The target is a polyhydroxyalkanoic acid system family protein from Sphingomicrobium, possibly one domain of it: MTTPLEVELPHRLGKAEARARIAGNTHRLADAIPGAMAEVHEAWDGDWLTLTVGAMGQEVRALIEVEEALVKCRIDLPGVLGMFRAAIERAMKTHGEDLLLEDRSLD
The starting binder is a 70-residue minibinder made of three helices: EEEVLEFFDEIDENVVRPASDDRARRVYREFREIAEEIRARSGDDPSVVRAFLLAFPIASYLISVLARRR

This is the structural model for those sequences.
């Protein structure tokens, strides 16, 4: 049984630009995964993206919905990780807020 | 076990070092602390730790591309 990790990422890009950035850069995702044999598969269905990432004999699937001011990400994780869900979500939210706040300052 | 430790070293080289600022290092350290808790509580089950370590790059990727200024 899997326990989904749900992360919501606010943005100011609009749906079309956010989609373009997500779709245009998936090779960077493969490069960011240690283990040399990382595979990333991308499947779009309208504004929904299914990313499947495989490495180290393991596979993780993410469902990503792109909206005008929000990207919703649902990642299926083994059920035992459910006890850490709040800590994982907090760390991912902090990461996003730090990047968004610090990168906006020089326009 | 040793595979997991080598994975953390690869994250240092592939994520932390290319990030030239302290914000990425801070987030990476929080990520490692969570992964250590998962390892300790899961009985050191490699499949659970691997699943978490694959999920982090997905989230980090989305944050990076959405936050990137052109």
């Amino acid at each position: 049984m899997t326990t989904p990790l749900e992360v919501e990422l606010p943005h100011r890009l609009g749906k079309a630009e956010a989609r373009a950035r997500i779709a245009g850069n998936t090779h960077r995702l493969a490069d960011a995964i240690p283990g040399a044999m990382a595979e990333v598969h991308e499947a779009w269905d309208g504004d929904w993206l299914t990313l499947t990432v495989g490495a180290m004999g393991q596979e993780v699937r993410a469902l990503i919905e792109v909206e005008e001011a929000l990207v919703k990400c649902r990642i299926d994780l083994p059920g035992v990780l459910g006890m850490f869900r709040a800590a994982i979500e907090r760390a991912m939210k902090t990461h996003g807020e730090d990047l968004l706040l610090e990168d906006r300052s020089l326009d | 076990e040793e595979e997991v430790l080598e994975f953390f070293d690869e994250i240092d080289e592939n994520v932390v070092r290319p990030a030239s600022d302290d914000r990425a290092r801070r987030v990476y350290r929080e990520f490692r602390e969570i992964a250590e808790e998962i390892r300790a509580r899961s009985g050191d089950d490699p499949s659970v730790v691997r699943a978490f370590l694959l999920a982090f790059p997905i989230a980090s990727y989305l944050i990076s591309v959405l936050a990137r200024r052109r």

Every complex described here is a computed model, and every binding outcome is a prediction drawn from such models, not a measurement.

The site on the target combines two helical surfaces with the face of a strand region. One helical stretch runs from A18 to A32, and the other from V80 to M92, with H95, D98 and L99 just beyond. Between them lie nonpolar strand residues such as L9, V53, A62, I64, C73 and I75. In the starting model, binder helix 1 reaches P34 and M56 through F7. Helix 2 follows the V80–L99 side, where I34 and I38 meet I88, L81 and F84, and R26 forms a salt bridge with D98. Helix 3 fills the middle: I58 and L62 lie against the strands, while Y61 and V65 approach I22 and N25.

The first variant combines F7L, E10A and I63L, and it is predicted to leave binding about unchanged, so the starting design remains the current lead. F7 in helix 1 touches target P34 and M56; L7 keeps only P34. A10 still meets P34, as E10 did. In helix 3, L63 keeps L9, G96 and L99 but loses H95. All three sites remain largely nonpolar in their contacts, which may be why little changes.

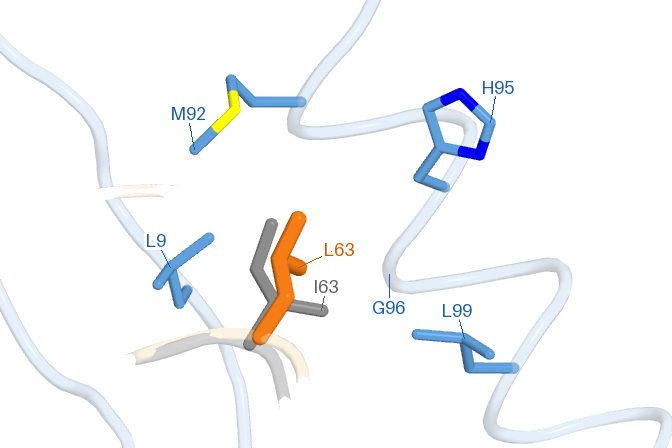
Close-up of I63L near target L9, G96 and L99, with the old side chain in gray, the new one in orange and the target's residues in blue. Only one of the repeated predictions is pictured each time, with dashes for its possible hydrogen bonds; the discussion ignores those that don't recur across predictions.

The next variant pairs A59F with Y61F, both in helix 3. It is predicted to improve binding and becomes the current lead. A59 touches only target M92, whereas F59 also reaches V7 and L9. Y61 hydrogen-bonds through its side chain to the backbone of I22, N25 and T26; F61 gives up those bonds but stays against the same residues and L29. The added aromatic surface at 59 may outweigh the lost polar contacts, though the two substitutions are not separated.

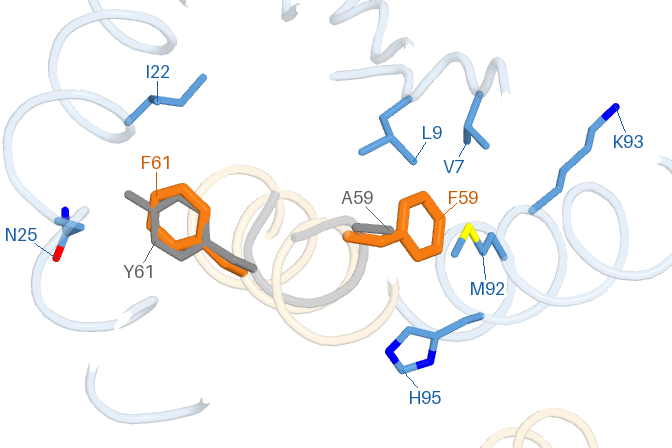
Close-up of Y61F and A59F, with target L9, I22, N25 and M92 among the residues drawn.

V65Q, near the end of helix 3, is predicted to make no clear difference to binding, and the current lead stands. The binder's backbone at this position bonds to target R21 with either residue. The Q65 side chain adds a hydrogen bond to N25 but gives up contact with R21 and I22, and neighboring S64 loses its bond to R28. A polar gain offset by lost nonpolar contact would fit this result.

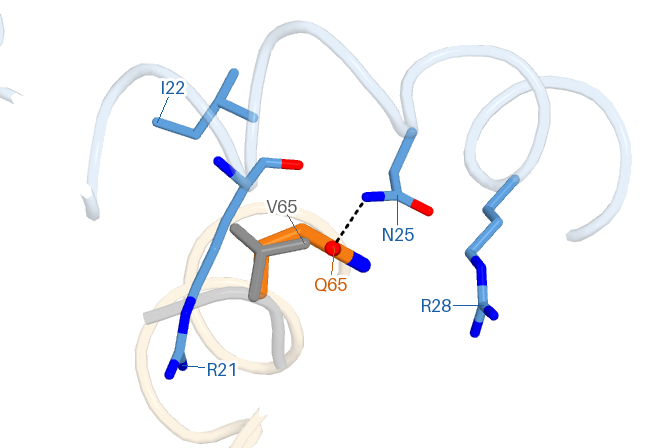
Close-up of V65Q beside target R21, I22, N25 and R28.

V27L plus I63L is likewise predicted to leave binding much as it was, so neither substitution is carried forward. In helix 2, L27 touches target H95 just as V27 does. In helix 3, I63 meets L9, H95, G96 and L99, while L63 meets G96 and L100. These are exchanges between similar nonpolar side chains, which probably explains the small effect.

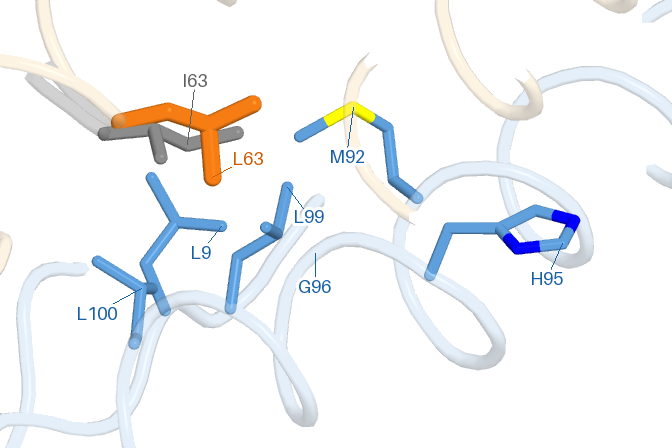
Close-up of I63L, with target L9, H95, G96, L99 and L100 drawn.

V48P, near the start of helix 3, is predicted to bind on a par with the current lead, which is retained. Both V48 and P48 sit against target V80 and L81. Each is a compact nonpolar side chain, so the local surface is plausibly served equally well by either.

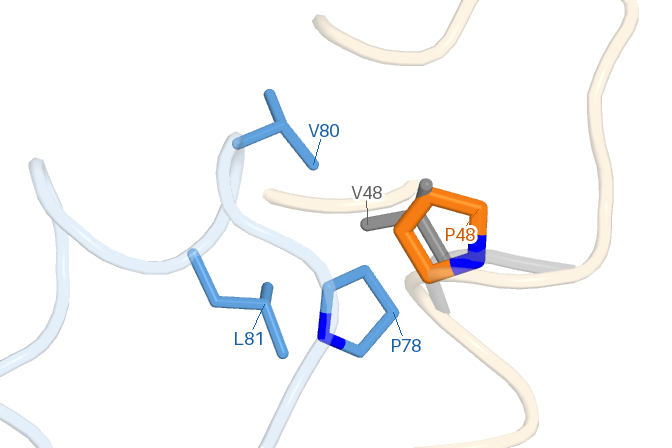
Close-up of V48P against target V80 and L81.

A24W in helix 2 is predicted to improve binding, and this variant takes over as the current lead. A24 has no steady contact with the target; W24 lies against L99. Beside it, the R23 side chain gains a hydrogen bond to the backbone of D98, although it loses contact with E102. The likely benefit is a large aromatic side chain covering nonpolar surface that alanine is too small to reach.

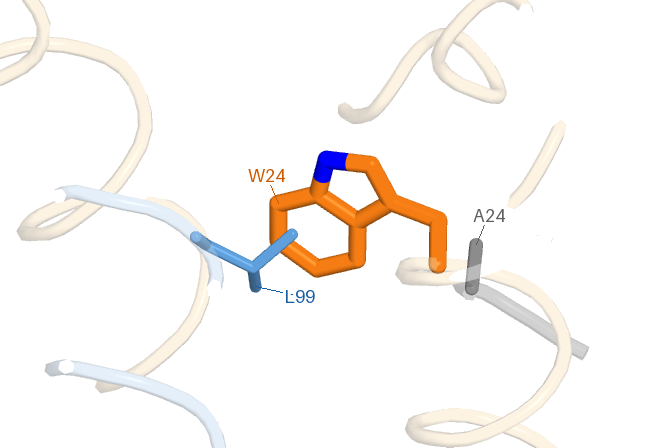
Close-up of A24W and target L99.

V27L, L54V and V65Q are then combined, and together they are predicted to improve binding; all three are carried forward in the new current lead. L27 keeps the contact with target H95. In helix 3, V54 retains V53, A55 and V60 but gives up I33, M56 and Q58. Q65 keeps its backbone bond to R21 and adds a side-chain bond to N25. V65Q alone made no clear difference earlier, and L54V has not been tried alone, so the gain belongs to the set. A polar side chain facing N25 is chemically reasonable, but the contacts do not settle which change matters.

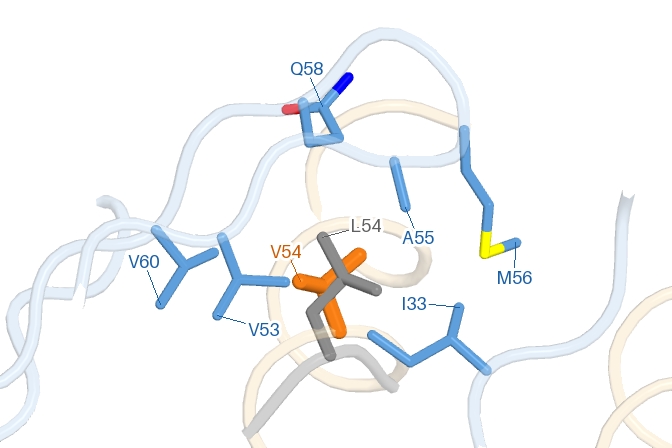
Close-up of L54V, with target V53, A55, M56 and V60 among the residues drawn.

S42F, in the loop between helices 2 and 3, is predicted to improve binding and supplies the next current lead. S42 has no steady target contact, while F42 lies against V80, L81, M83 and F84. Elsewhere, R23 loses its salt bridge with D103 and A55 loses contact with I75. Replacing a small polar residue with a broad aromatic one probably suits this nonpolar patch.

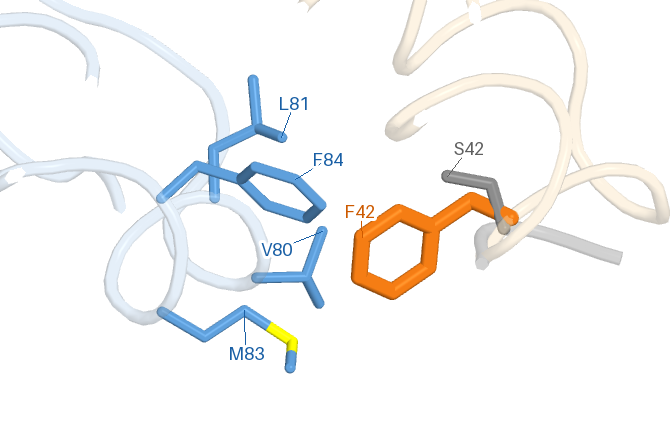
Close-up of S42F among target V80, L81, M83 and F84.

E30D, P57A and R70N form the next variant, which is predicted to improve binding and is adopted as the current lead. In helix 2, D30 keeps the hydrogen bond to target H95 while its other contact moves from A91 to H95. In helix 3, A57 still touches I33, as P57 does. Neither R70 nor N70 has a steady target contact. These modest changes do not explain the improvement, and no single substitution can be credited.

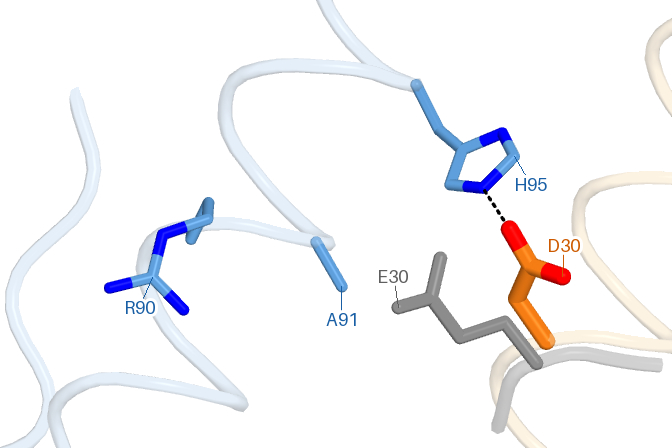
Close-up of E30D near target A91 and H95.

R23K, L27F and V48W together are predicted to impair binding, so the current lead is kept. K23 still bonds to the backbone of target D98 and gains a salt bridge with E102, but no longer lies against D98 and L99. F27 adds L99 to its H95 contact. W48 exchanges L81 for P78 while keeping V80. The salt bridge from R26 to D98 also disappears, and losing that charge pairing may contribute, though the three changes cannot be separated.

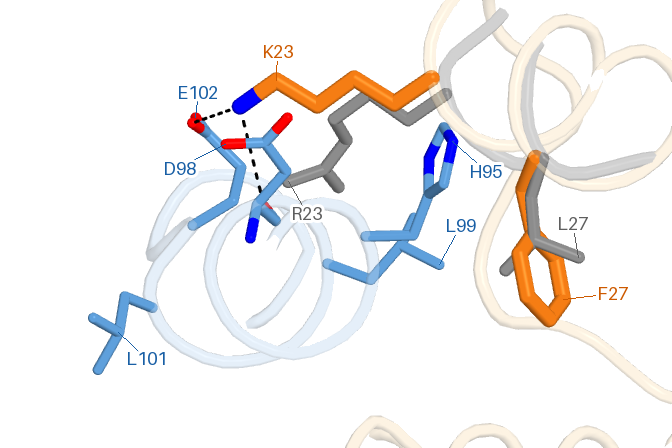
Close-up of R23K and L27F, with target H95, D98, L99 and E102 drawn.

L53I in helix 3 is predicted to impair binding, and the current lead keeps L53. Both residues touch target M56, but with I53 in place, F7 loses its own contact with M56. Leucine and isoleucine match in size and polarity, so the listed contacts offer only a partial explanation: their different branching may disturb the fit here.

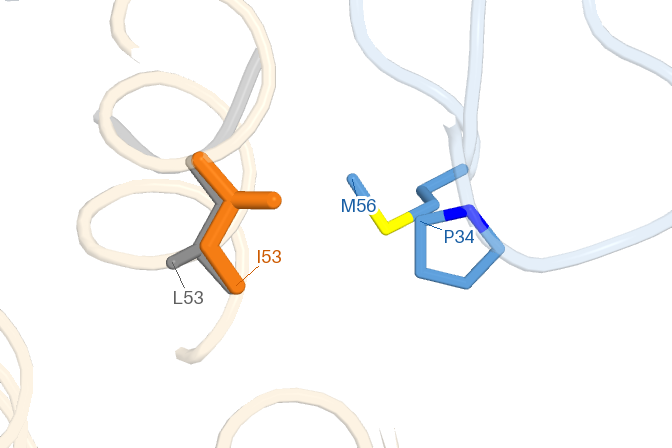
Close-up of L53I with target P34 and M56.

F7V in helix 1 is predicted to impair binding, leaving the current lead unchanged. V7 still meets target P34 and M56, as F7 does, but I11 loses A32 and L53 loses M56. Valine is smaller and not aromatic, so it probably covers this corner less fully.

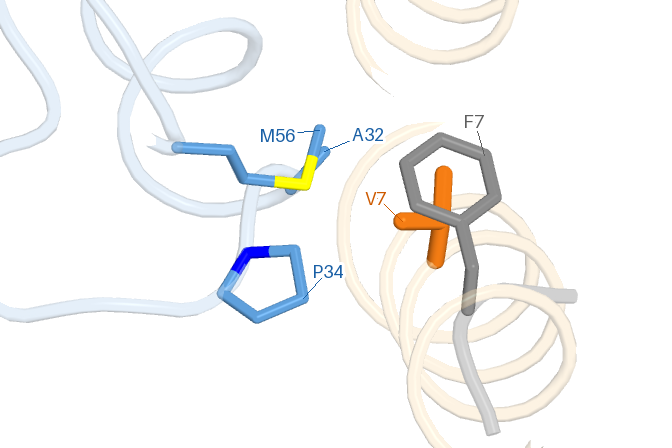
Close-up of F7V near target A32, P34 and M56.

I11T, F31H and L53I together are also predicted to impair binding, and none is carried forward. I11 touches target A32, a contact T11 lacks. H31 keeps A91 and M92, as I53 keeps M56. L53I was unfavorable alone, so it may account for some of the loss; the more polar threonine and histidine could add to it in nonpolar surroundings.

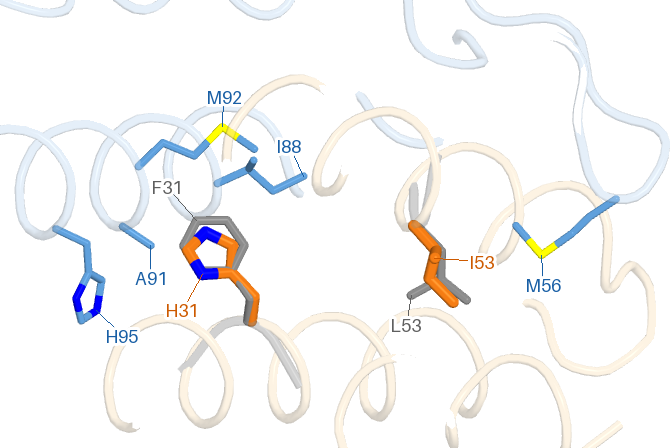
Close-up of F31H and L53I, with target M56, A91 and M92 among the residues drawn.

A51L in helix 3 is predicted to impair binding, so A51 stays in the current lead. A51 touches target P78, and L51 touches both P78 and Q58. That extra contact does not bring better predicted binding. Meanwhile V15 loses R28 and A32, and V54 loses A55. The bulkier side chain may be too large for this close approach.

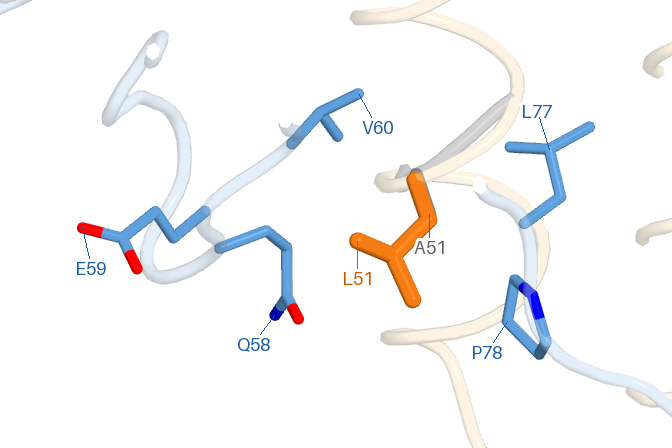
Close-up of A51L against target Q58 and P78.

L53M, A55M and L66F, all in helix 3, are together predicted to impair binding, and the current lead is retained. M53 keeps target M56. M55 extends from I75 to L5, L77 and M92 as well. F66 gains L13 and I22 but loses L9 and H11. Again, more contacts at one position do not mean a better prediction. Added bulk may upset the central packing, but the responsible substitution is not isolated.

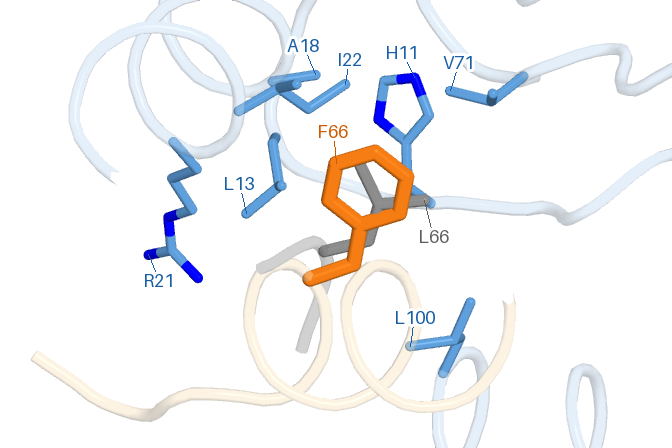
Close-up of L66F, with target L13, A18, I22, V71 and L100 among the residues drawn.

F7L, now tried alone, is predicted to impair binding, and F7 is kept. L7 still touches target P34 and M56, but I11 loses A32, V15 loses R28 and L53 loses M56. As with valine, the loss of aromatic surface is a plausible cause. The earlier F7L variant, about neutral, carried two other changes and a different background.

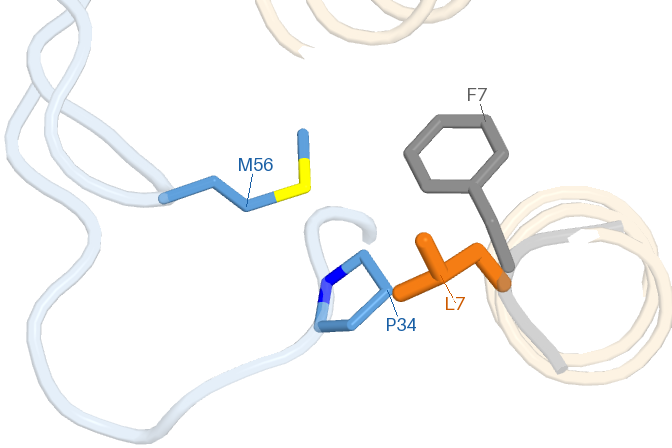
Close-up of F7L with target P34 and M56.

The best design overall is the variant that introduced E30D, P57A and R70N, which also carries A24W, V27L, S42F, L54V, A59F, Y61F and V65Q. It is predicted to bind far better than the starting design: EEEVLEFFDEIDENVVRPASDDRWRRLYRDFREIAEEIRARFGDDPSVVRAFLVAFAIFSFLISQLARRN

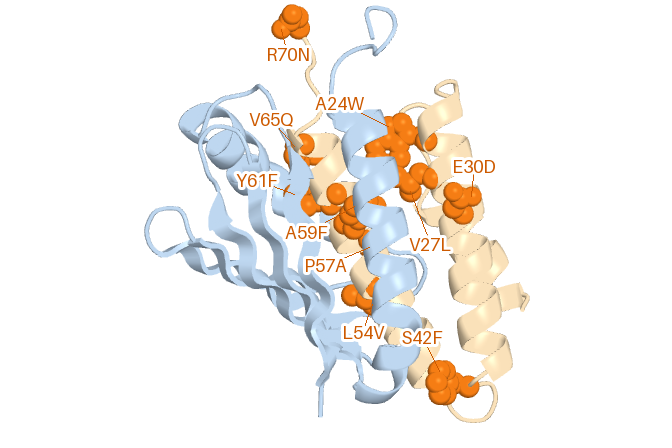
The whole final complex, with the target in pale blue, the binder in pale orange and the side chains that differ from the start as orange spheres.

Taken together, the predictions favor a binder that covers this target's nonpolar surfaces broadly while keeping its central helix closely fitted. The clearest single gains place large aromatics where small residues made no steady contact: W24 over target L99, and F42 over V80, L81, M83 and F84. F59 and F61 are favored as a pair near L9, M92, I22 and N25, without showing which contributes more.

At the P34 and M56 corner, F7 is favored over valine or leucine in the later background, and L53 over isoleucine. Position 51 favors small alanine to bulkier leucine beside P78. Position 48 accepts valine or proline about equally; tryptophan there appeared only in an unfavorable combination.

Polar contacts are best placed at the edges. An acid at position 30 can bond to H95, and R23 and R26 can engage D98. Q65 can bond to N25, but its benefit is uncertain because it was neutral alone and favorable only in company. What the predictions advise against is trimming F7, reshaping L53, or adding bulk at 51; enlarging 55 and 66 also looks risky, though those two were tested only together with L53M.